Client: The target is a TetR/AcrR family transcriptional regulator from the Terrabacteria group: MAPRKYTMDKRKAAVEETRRRIVEATLSLHVEKGAFGTSWQDIAHRADVSVGTVYKHFPSLDELVPACGELVFAISRPPSLEDAPRVFAGAGSLEERLGRLVSEFYDFYERGEPYLEIDHQERKLPAVQEWEAYMRATREGFAREALRALEPDEGTVRVLSALIDLPLFKSFRLHDVGKAEAEKIVRSMLVCWIGGTRGGR

The starting nanobody is: QVQLQESGGGLVQPGGSLRLSCAASGDISSIFRMGWYRQSPGKQRELVATIFSSGGTSHVYSVKGRFTISRENAKNAWYLQMNSLKPEDTGVYYCHAPLKTGRESWGQGTQVTVSS

Co-folded model of the target and the binder:
Amino acid sequence: MAPRKYTMDKRKAAVEETRRRIVEATLSLHVEKGAFGTSWQDIAHRADVSVGTVYKHFPSLDELVPACGELVFAISRPPSLEDAPRVFAGAGSLEERLGRLVSEFYDFYERGEPYLEIDHQERKLPAVQEWEAYMRATREGFAREALRALEPDEGTVRVLSALIDLPLFKSFRLHDVGKAEAEKIVRSMLVCWIGGTRGGR
Amino acid sequence: QVQLQESGGGLVQPGGSLRLSCAASGDISSIFRMGWYRQSPGKQRELVATIFSSGGTSHVYSVKGRFTISRENAKNAWYLQMNSLKPEDTGVYYCHAPLKTGRESWGQGTQVTVSS
């Protein structure tokens, strides 16, 4: 018979696996039918546990939604502005800086798909609005840093941020354009746009 | 700019309690989420608990029921109450905040050692 401590360690691992299955089931149902279309029974069925087990792990949405958010962030590992100096270190040309900018966000989108899509109903949740604001501020900050030597106006920063946002990445996916090719195309478009605009100024 | 400072770590016997504090200074209003992480020797840093400005919390299961994350708005401080401590809770504990500005801040860490 296994020692009591050893048996408790195995039980902890099983409980953590069950918790993870519940969160993953919730995320997959969220992708399929949205957060508000998902019942506790749906989650229990998808996770292959009883509804009672779901409630033991997550007594309310106040615990389930944050756990789902944390899993998405752990999977996707969003860029952080604190890393922007490292991301751009040694990049001497505009083309190289824009290439690193695009790659940083496209890598993030690849890590996080399909969980990064947020539907209309989810945007009403305060926690979702806060995460979206964080992502927007991060994207704009990286865009601003990529263009720092040019002292870009905020209109230019907002356009650059929009052009490296998730929707374009998804459009490339839907049209069977691979990530590496998409990055190359977007980098070239951005260089042409920014270089052309600077030329007239 | 936000600076985070942990305190409250130390040596404690199994079954004991500690309360970690994370004091924030600077642009406090930019903090929308505070997380406690720990790093055990030879392991990667792992999330322990999270609290959002919207009020939601999450705890990893290994600490649920034993650890409680909370915030005291009047003091610009976040806490991790750690009860029923076990040797596997030993590690360096960090507080971390992603900021509404897209930046993030980490504390320097505080050592928690649980041994008899």

Consultant: All structures and changes in binding discussed here are predictions rather than measurements.

Client: Numbering each chain sequentially, the binder's Ser58 in CDR2 hydrogen-bonds to target Arg19 and rests against Pro66. What does S58L do?

Consultant: Predicted affinity decreases sharply, and the starting sequence remains the working design. No reliable pose emerges. Leucine may give up the hydroxyl's bond without gaining enough packing in return.

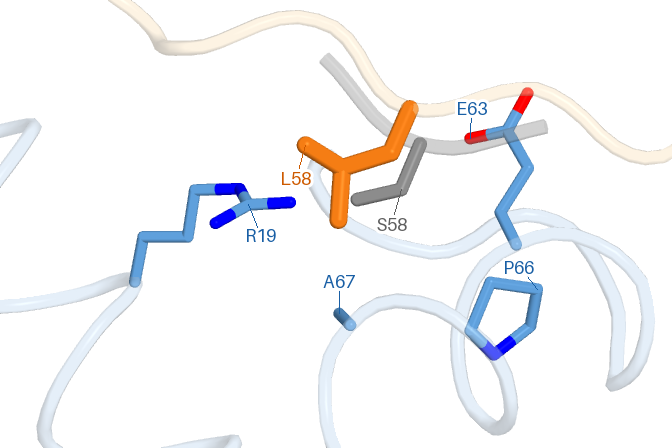
S58L is shown by target Arg19, Glu63, Pro66 and Ala67, with the old side chain gray, the new one orange and target residues blue. The close-ups each come from a single predicted structure, whose polar contacts are dashed; the discussion ignores those that don't recur across predictions.

Client: And S58F/P98I, which also replaces a CDR3 proline lying against target Tyr134?

Consultant: It ranks worse and is dropped. Its placement is too uncertain to reveal new contacts, and the effects of the two mutations cannot be separated.

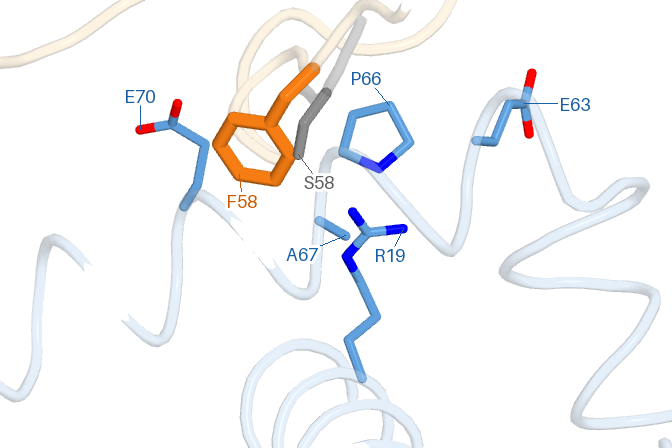
S58F is shown near target Arg19, Pro66, Ala67 and Glu70.

Client: In CDR3, Thr101 grazes target Leu81 and Ala137, while Arg103 contacts target Leu81 and forms a salt bridge with Glu82. How does T101Y/R103L fare?

Consultant: It is a poorer predicted binder, without a dependable pose. Losing the charge pair could hurt, as could fitting a large ring where threonine sits.

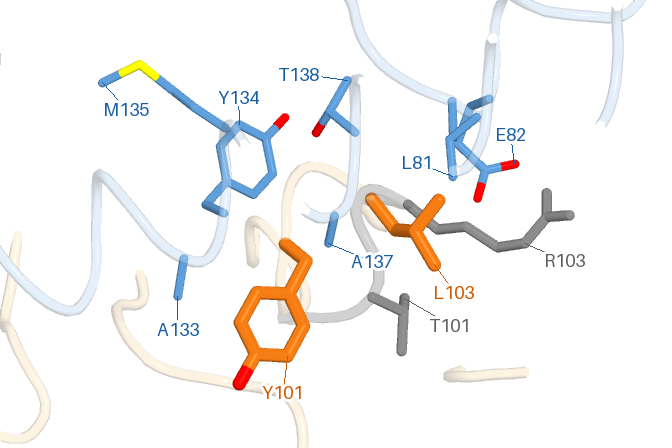
T101Y/R103L is overlaid on the earlier pose near target Leu81, Glu82, Tyr134 and Ala137.

Client: What about S53H/G56M/T57Q in CDR2? Ser53 hydrogen-bonds to target Glu130, Gly56 skims target Asp62 and Pro66, and Thr57 bonds backbone to backbone with that aspartate.

Consultant: This variant ranks far worse and cannot be placed reliably. Every replacement is larger, so crowding of the loop is plausible.

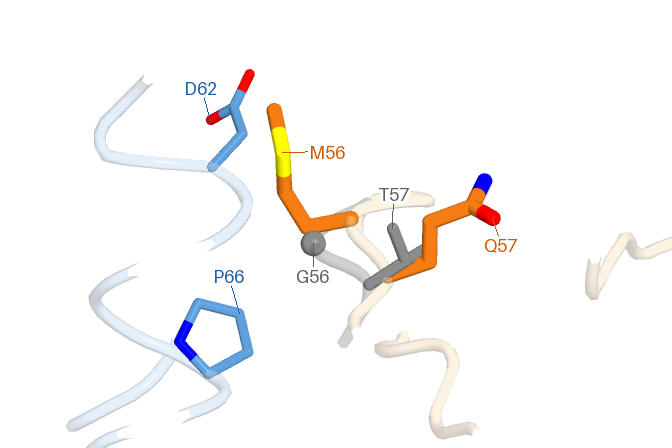
G56M/T57Q is overlaid on the earlier pose beside target Asp62 and Pro66.

Client: S54G/T57R/T101S changes both of those threonines, plus CDR2's Ser54, which lightly touches target Pro126, Ala127 and Glu130. What happens?

Consultant: Predicted affinity decreases greatly, with no trustworthy contacts to explain why. Glycine might loosen the loop, or arginine might disturb the backbone pairing with target Asp62.

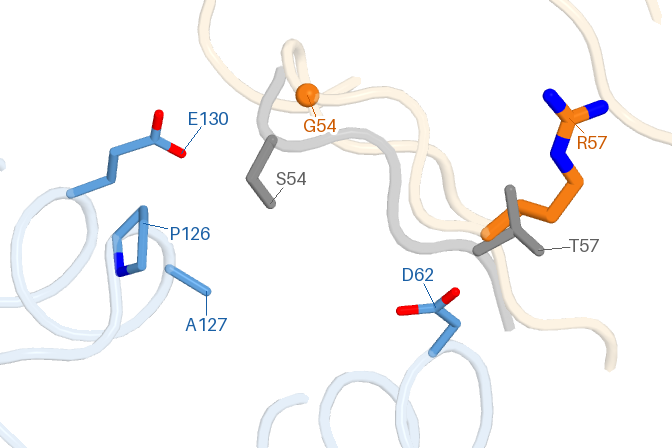
S54G/T57R is overlaid on the earlier pose with target Asp62, Pro126, Ala127 and Glu130.

Client: Phe32 in CDR1 nestles against target Glu130, Trp131 and Tyr134. What comes of F32R/T57N, which also alters the threonine beside target Asp62?

Consultant: A much poorer predicted binder, whose pose is unresolved. Arginine probably suits that aromatic patch badly despite the nearby glutamate, though T57N may contribute.

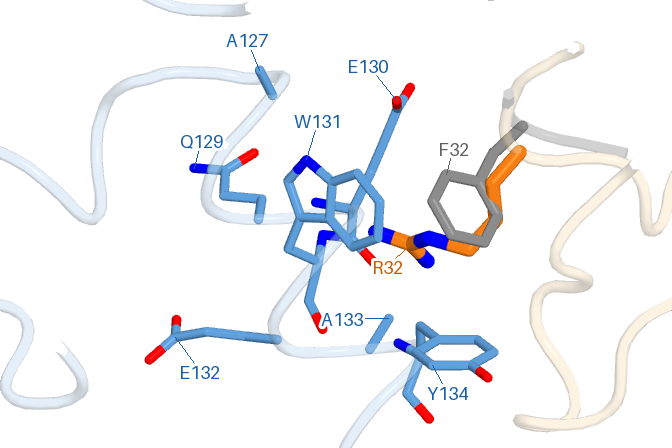
F32R is overlaid on the earlier pose among target Glu130, Trp131 and Tyr134.

Client: Phe52 in CDR2 sits against target Pro66 and Trp131. What does F52Y do?

Consultant: Predicted affinity increases, making this the working design. Tyr52 keeps those contacts, reaches target Ala127, and hydrogen-bonds to Glu70 and Trp131. The likely benefit is a hydroxyl that finds polar partners while the ring still packs.

Elsewhere, binder Pro98 gains contact with target Trp131, and binder Gly102 switches its backbone bond from target Leu81 to Thr138. The binder's Thr50 and Ser53 lose their bonds to target Glu70 and Glu130, respectively.

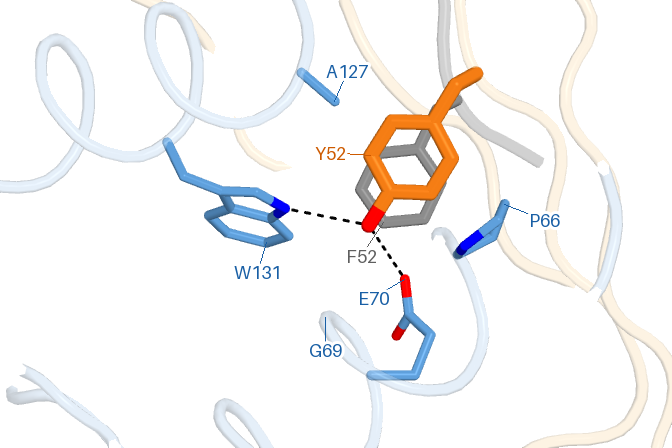
F52Y is shown with target Pro66, Glu70, Ala127 and Trp131.

Client: Now binder Ser53 only brushes target Glu130, Ser58 rests on target Pro66, and Pro98 meets target Trp131 and Tyr134. How does S53G/S58F/P98I compare?

Consultant: It ranks better, and all three mutations are kept. Gly53 still brushes target Glu130, Phe58 spreads across target Pro66, Ala67 and Glu70, and Ile98 meets target Phe73 and Tyr134. Binder Arg33 also reaches that phenylalanine, Thr50 regains its bond, and Ser54's backbone bonds to target Glu130, while Tyr52 leaves target Ala127 and Trp131.

Broader nonpolar packing may explain the gain. Yet S58F/P98I ranks worse in the starting sequence, so its value apparently depends on Tyr52, Gly53 or both.

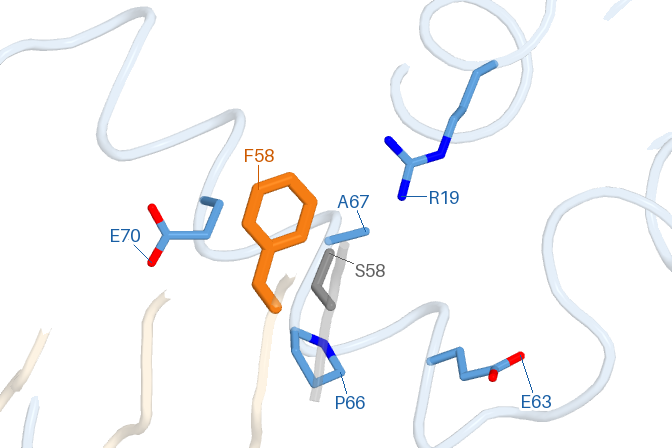
S58F is shown beside target Arg19, Pro66, Ala67 and Glu70.

Client: What about Y52S/R103N? Binder Tyr52 now touches and hydrogen-bonds to target Glu70, and Arg103 still engages target Leu81 and Glu82.

Consultant: Predicted affinity decreases. Ser52 touches target Glu70 without the bond, and Asn103 loses the salt bridge, scarcely reaching target Leu81. The pose shifts, bringing binder Phe58 onto target Leu71 and Ala74 but breaking binder Ser54's bonds to target Glu130. The new packing seemingly fails to repay the polar losses.

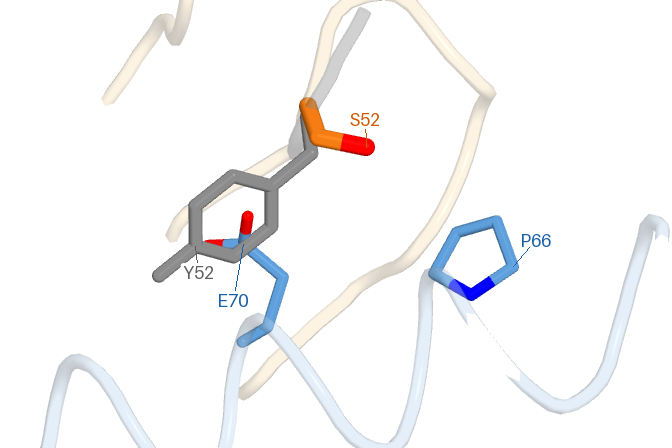
Y52S is shown near target Pro66 and Glu70, with the old binder overlaid on the new pose.

Client: Y52Q/F58L/E104Q replaces both binder rings at target Glu70, plus CDR3's Glu104, which hydrogen-bonds to target Ser80 and, through its backbone, Glu82. Where does it rank?

Consultant: Far worse, and no credible binding arrangement emerges. Removing both rings may strip CDR2 of much of its packing, although E104Q's share is unknown.

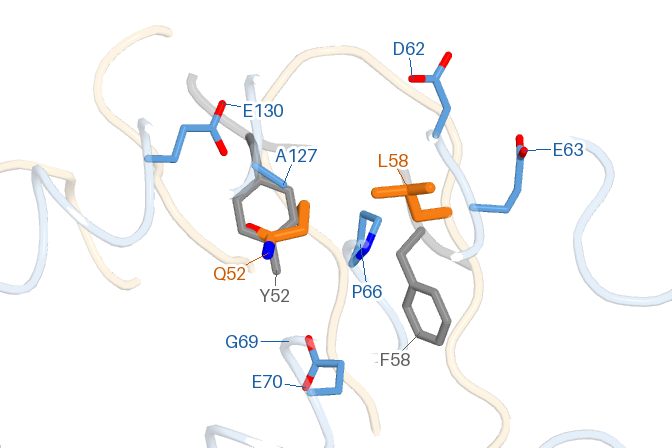
Y52Q/F58L is shown with target Glu63, Pro66, Glu70 and Ala127.

Client: And S54A/L99F? Binder Ser54 lies against target Pro126 and Ala127, bonding to Glu130 through both backbone and hydroxyl. Leu99 in CDR3 just grazes target Tyr134.

Consultant: This is a better predicted binder and becomes the working design. Ala54 retains the packing and backbone bond without the hydroxyl, while Phe99 still only grazes target Tyr134. The contacts do not explain the gain.

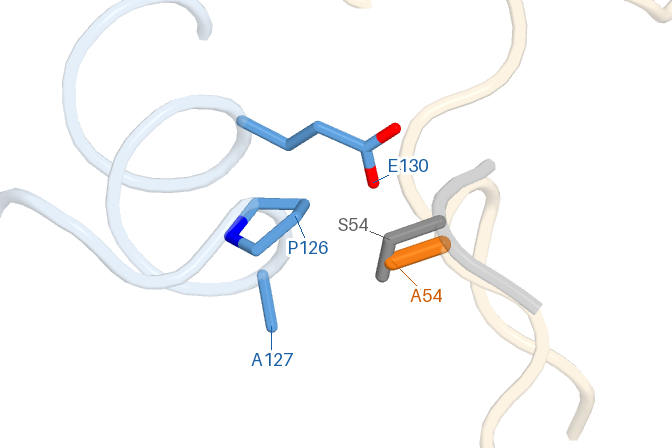
S54A is shown with target Pro126, Ala127 and Glu130.

Client: Binder Gly102 lightly touches target Leu81, Tyr134, Ala137 and Thr138, next to Arg103's salt bridge. What does G102E/R103G do?

Consultant: Predicted affinity decreases steeply. Both new residues merely skim target Leu81, and the bridge is gone. Binder Glu104 loses its backbone bond to target Glu82, and their negative charges now sit close together. The loop has probably become too acidic for this patch, though moving the glycine could also reshape it.

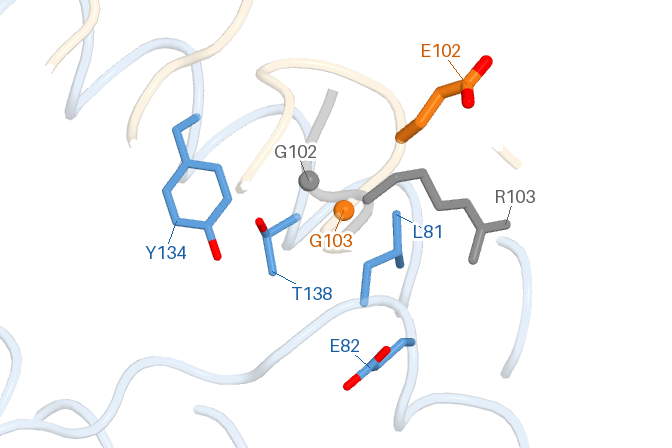
G102E/R103G is shown near target Leu81, Glu82, Tyr134 and Thr138.

Client: What about F58T/R103F/E104D? It changes the ring covering target Pro66, Ala67 and Glu70, and the pair holding target Ser80, Leu81 and Glu82.

Consultant: The variant ranks worse. Thr58 misses target Ala67, Phe103 contacts target Leu81 and Glu82 without a salt bridge, and Asp104 keeps only the bond to target Ser80. Binder Gly102 gains a backbone bond to target Leu81, while framework Tyr61 leaves target Arg19. Reduced packing and the missing charge pair plausibly outweigh the added bond.

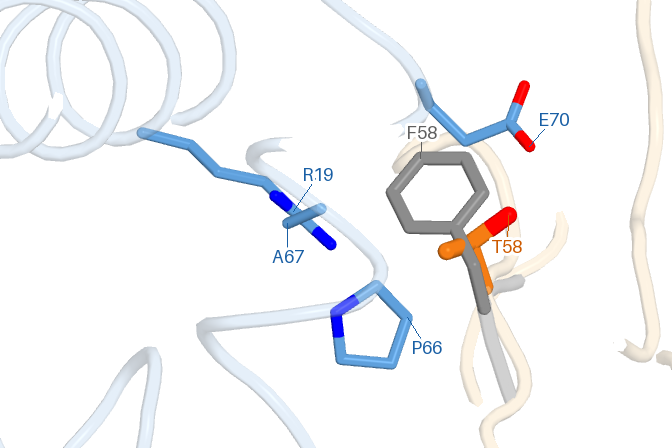
F58T is shown with target Arg19, Pro66, Ala67 and Glu70.

Client: How does A54K/T101Y fare? Binder Ala54 sits against target Pro126 and Ala127 and bonds to Glu130, while Thr101 hardly reaches target Leu81 and Ala137.

Consultant: It is a far poorer predicted binder, with no settled pose. Either larger side chain might lack room. Both variants containing T101Y rank worse, but neither isolates it.

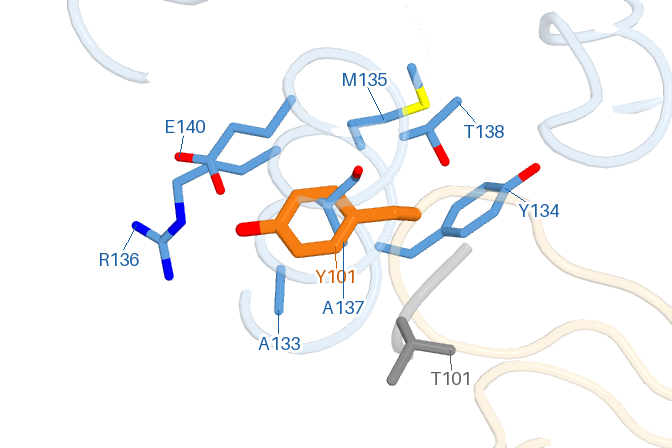
T101Y is overlaid on the earlier pose near target Ala133, Tyr134, Ala137 and Thr138.

Client: And F32N alone, replacing the CDR1 ring against target Glu130, Trp131 and Tyr134?

Consultant: Predicted affinity decreases sharply, and the binder cannot be positioned with confidence. Here the loss belongs to one mutation. A small polar amide presumably cannot replace phenylalanine's broad contact with the target's aromatic rings.

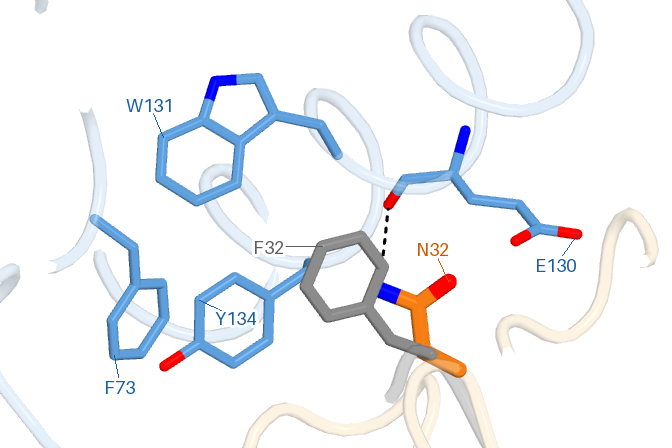
F32N is shown with target Phe73, Glu130, Trp131 and Tyr134.

Client: Which design is best overall?

Consultant: The working design carrying F52Y/S53G/S54A/S58F/P98I/L99F. It ranks far better than the start and has a confidently predicted interface: QVQLQESGGGLVQPGGSLRLSCAASGDISSIFRMGWYRQSPGKQRELVATIYGAGGTFHVYSVKGRFTISRENAKNAWYLQMNSLKPEDTGVYYCHAIFKTGRESWGQGTQVTVSS

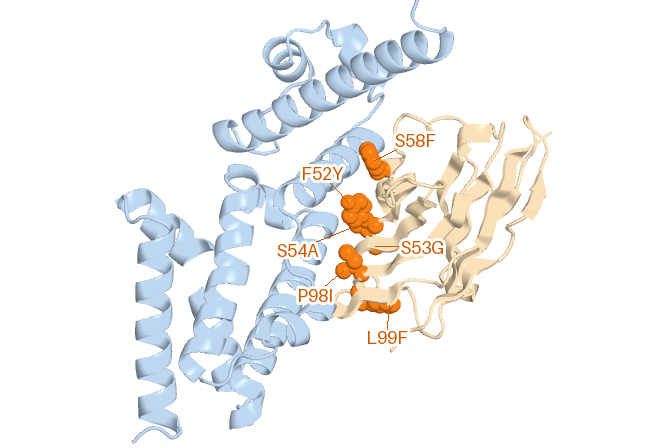
The whole final complex is shown with the target pale blue, the binder pale orange and side chains that differ from the start as orange spheres.

Client: What does this target want from a binder?

Consultant: The predictions favor aromatic and nonpolar packing on its helices. The clearest cases are binder Phe32, against target Trp131 and Tyr134, and binder Tyr52, whose hydroxyl reaches target Glu70. With Tyr52 and Gly53 present, they also favor Phe58 across target Pro66, Ala67 and Glu70, and Ile98 against target Phe73 and Tyr134.

Around that core, a small residue at binder position 54 fits by target Pro126 and Ala127. The target's glutamates find positive partners: Glu70 pairs with binder Arg33, Glu63 with binder Lys64, Glu130 with binder Lys100, and Glu82 with binder Arg103. Binder Glu104 adds hydrogen bonds to target Ser80 and Glu82, and framework Tyr61 rests on target Val15, Glu16 and Arg19.

The predictions disfavor polar replacements for binder Phe32, removing the rings at 52 and 58, leucine at 58, and losing Arg103, especially with an added acid beside it. Variants with bulky residues at 53, 54, 56, 57 or 101 also rank worse. Most of these lessons come from combined mutations, so they are less certain for any single position.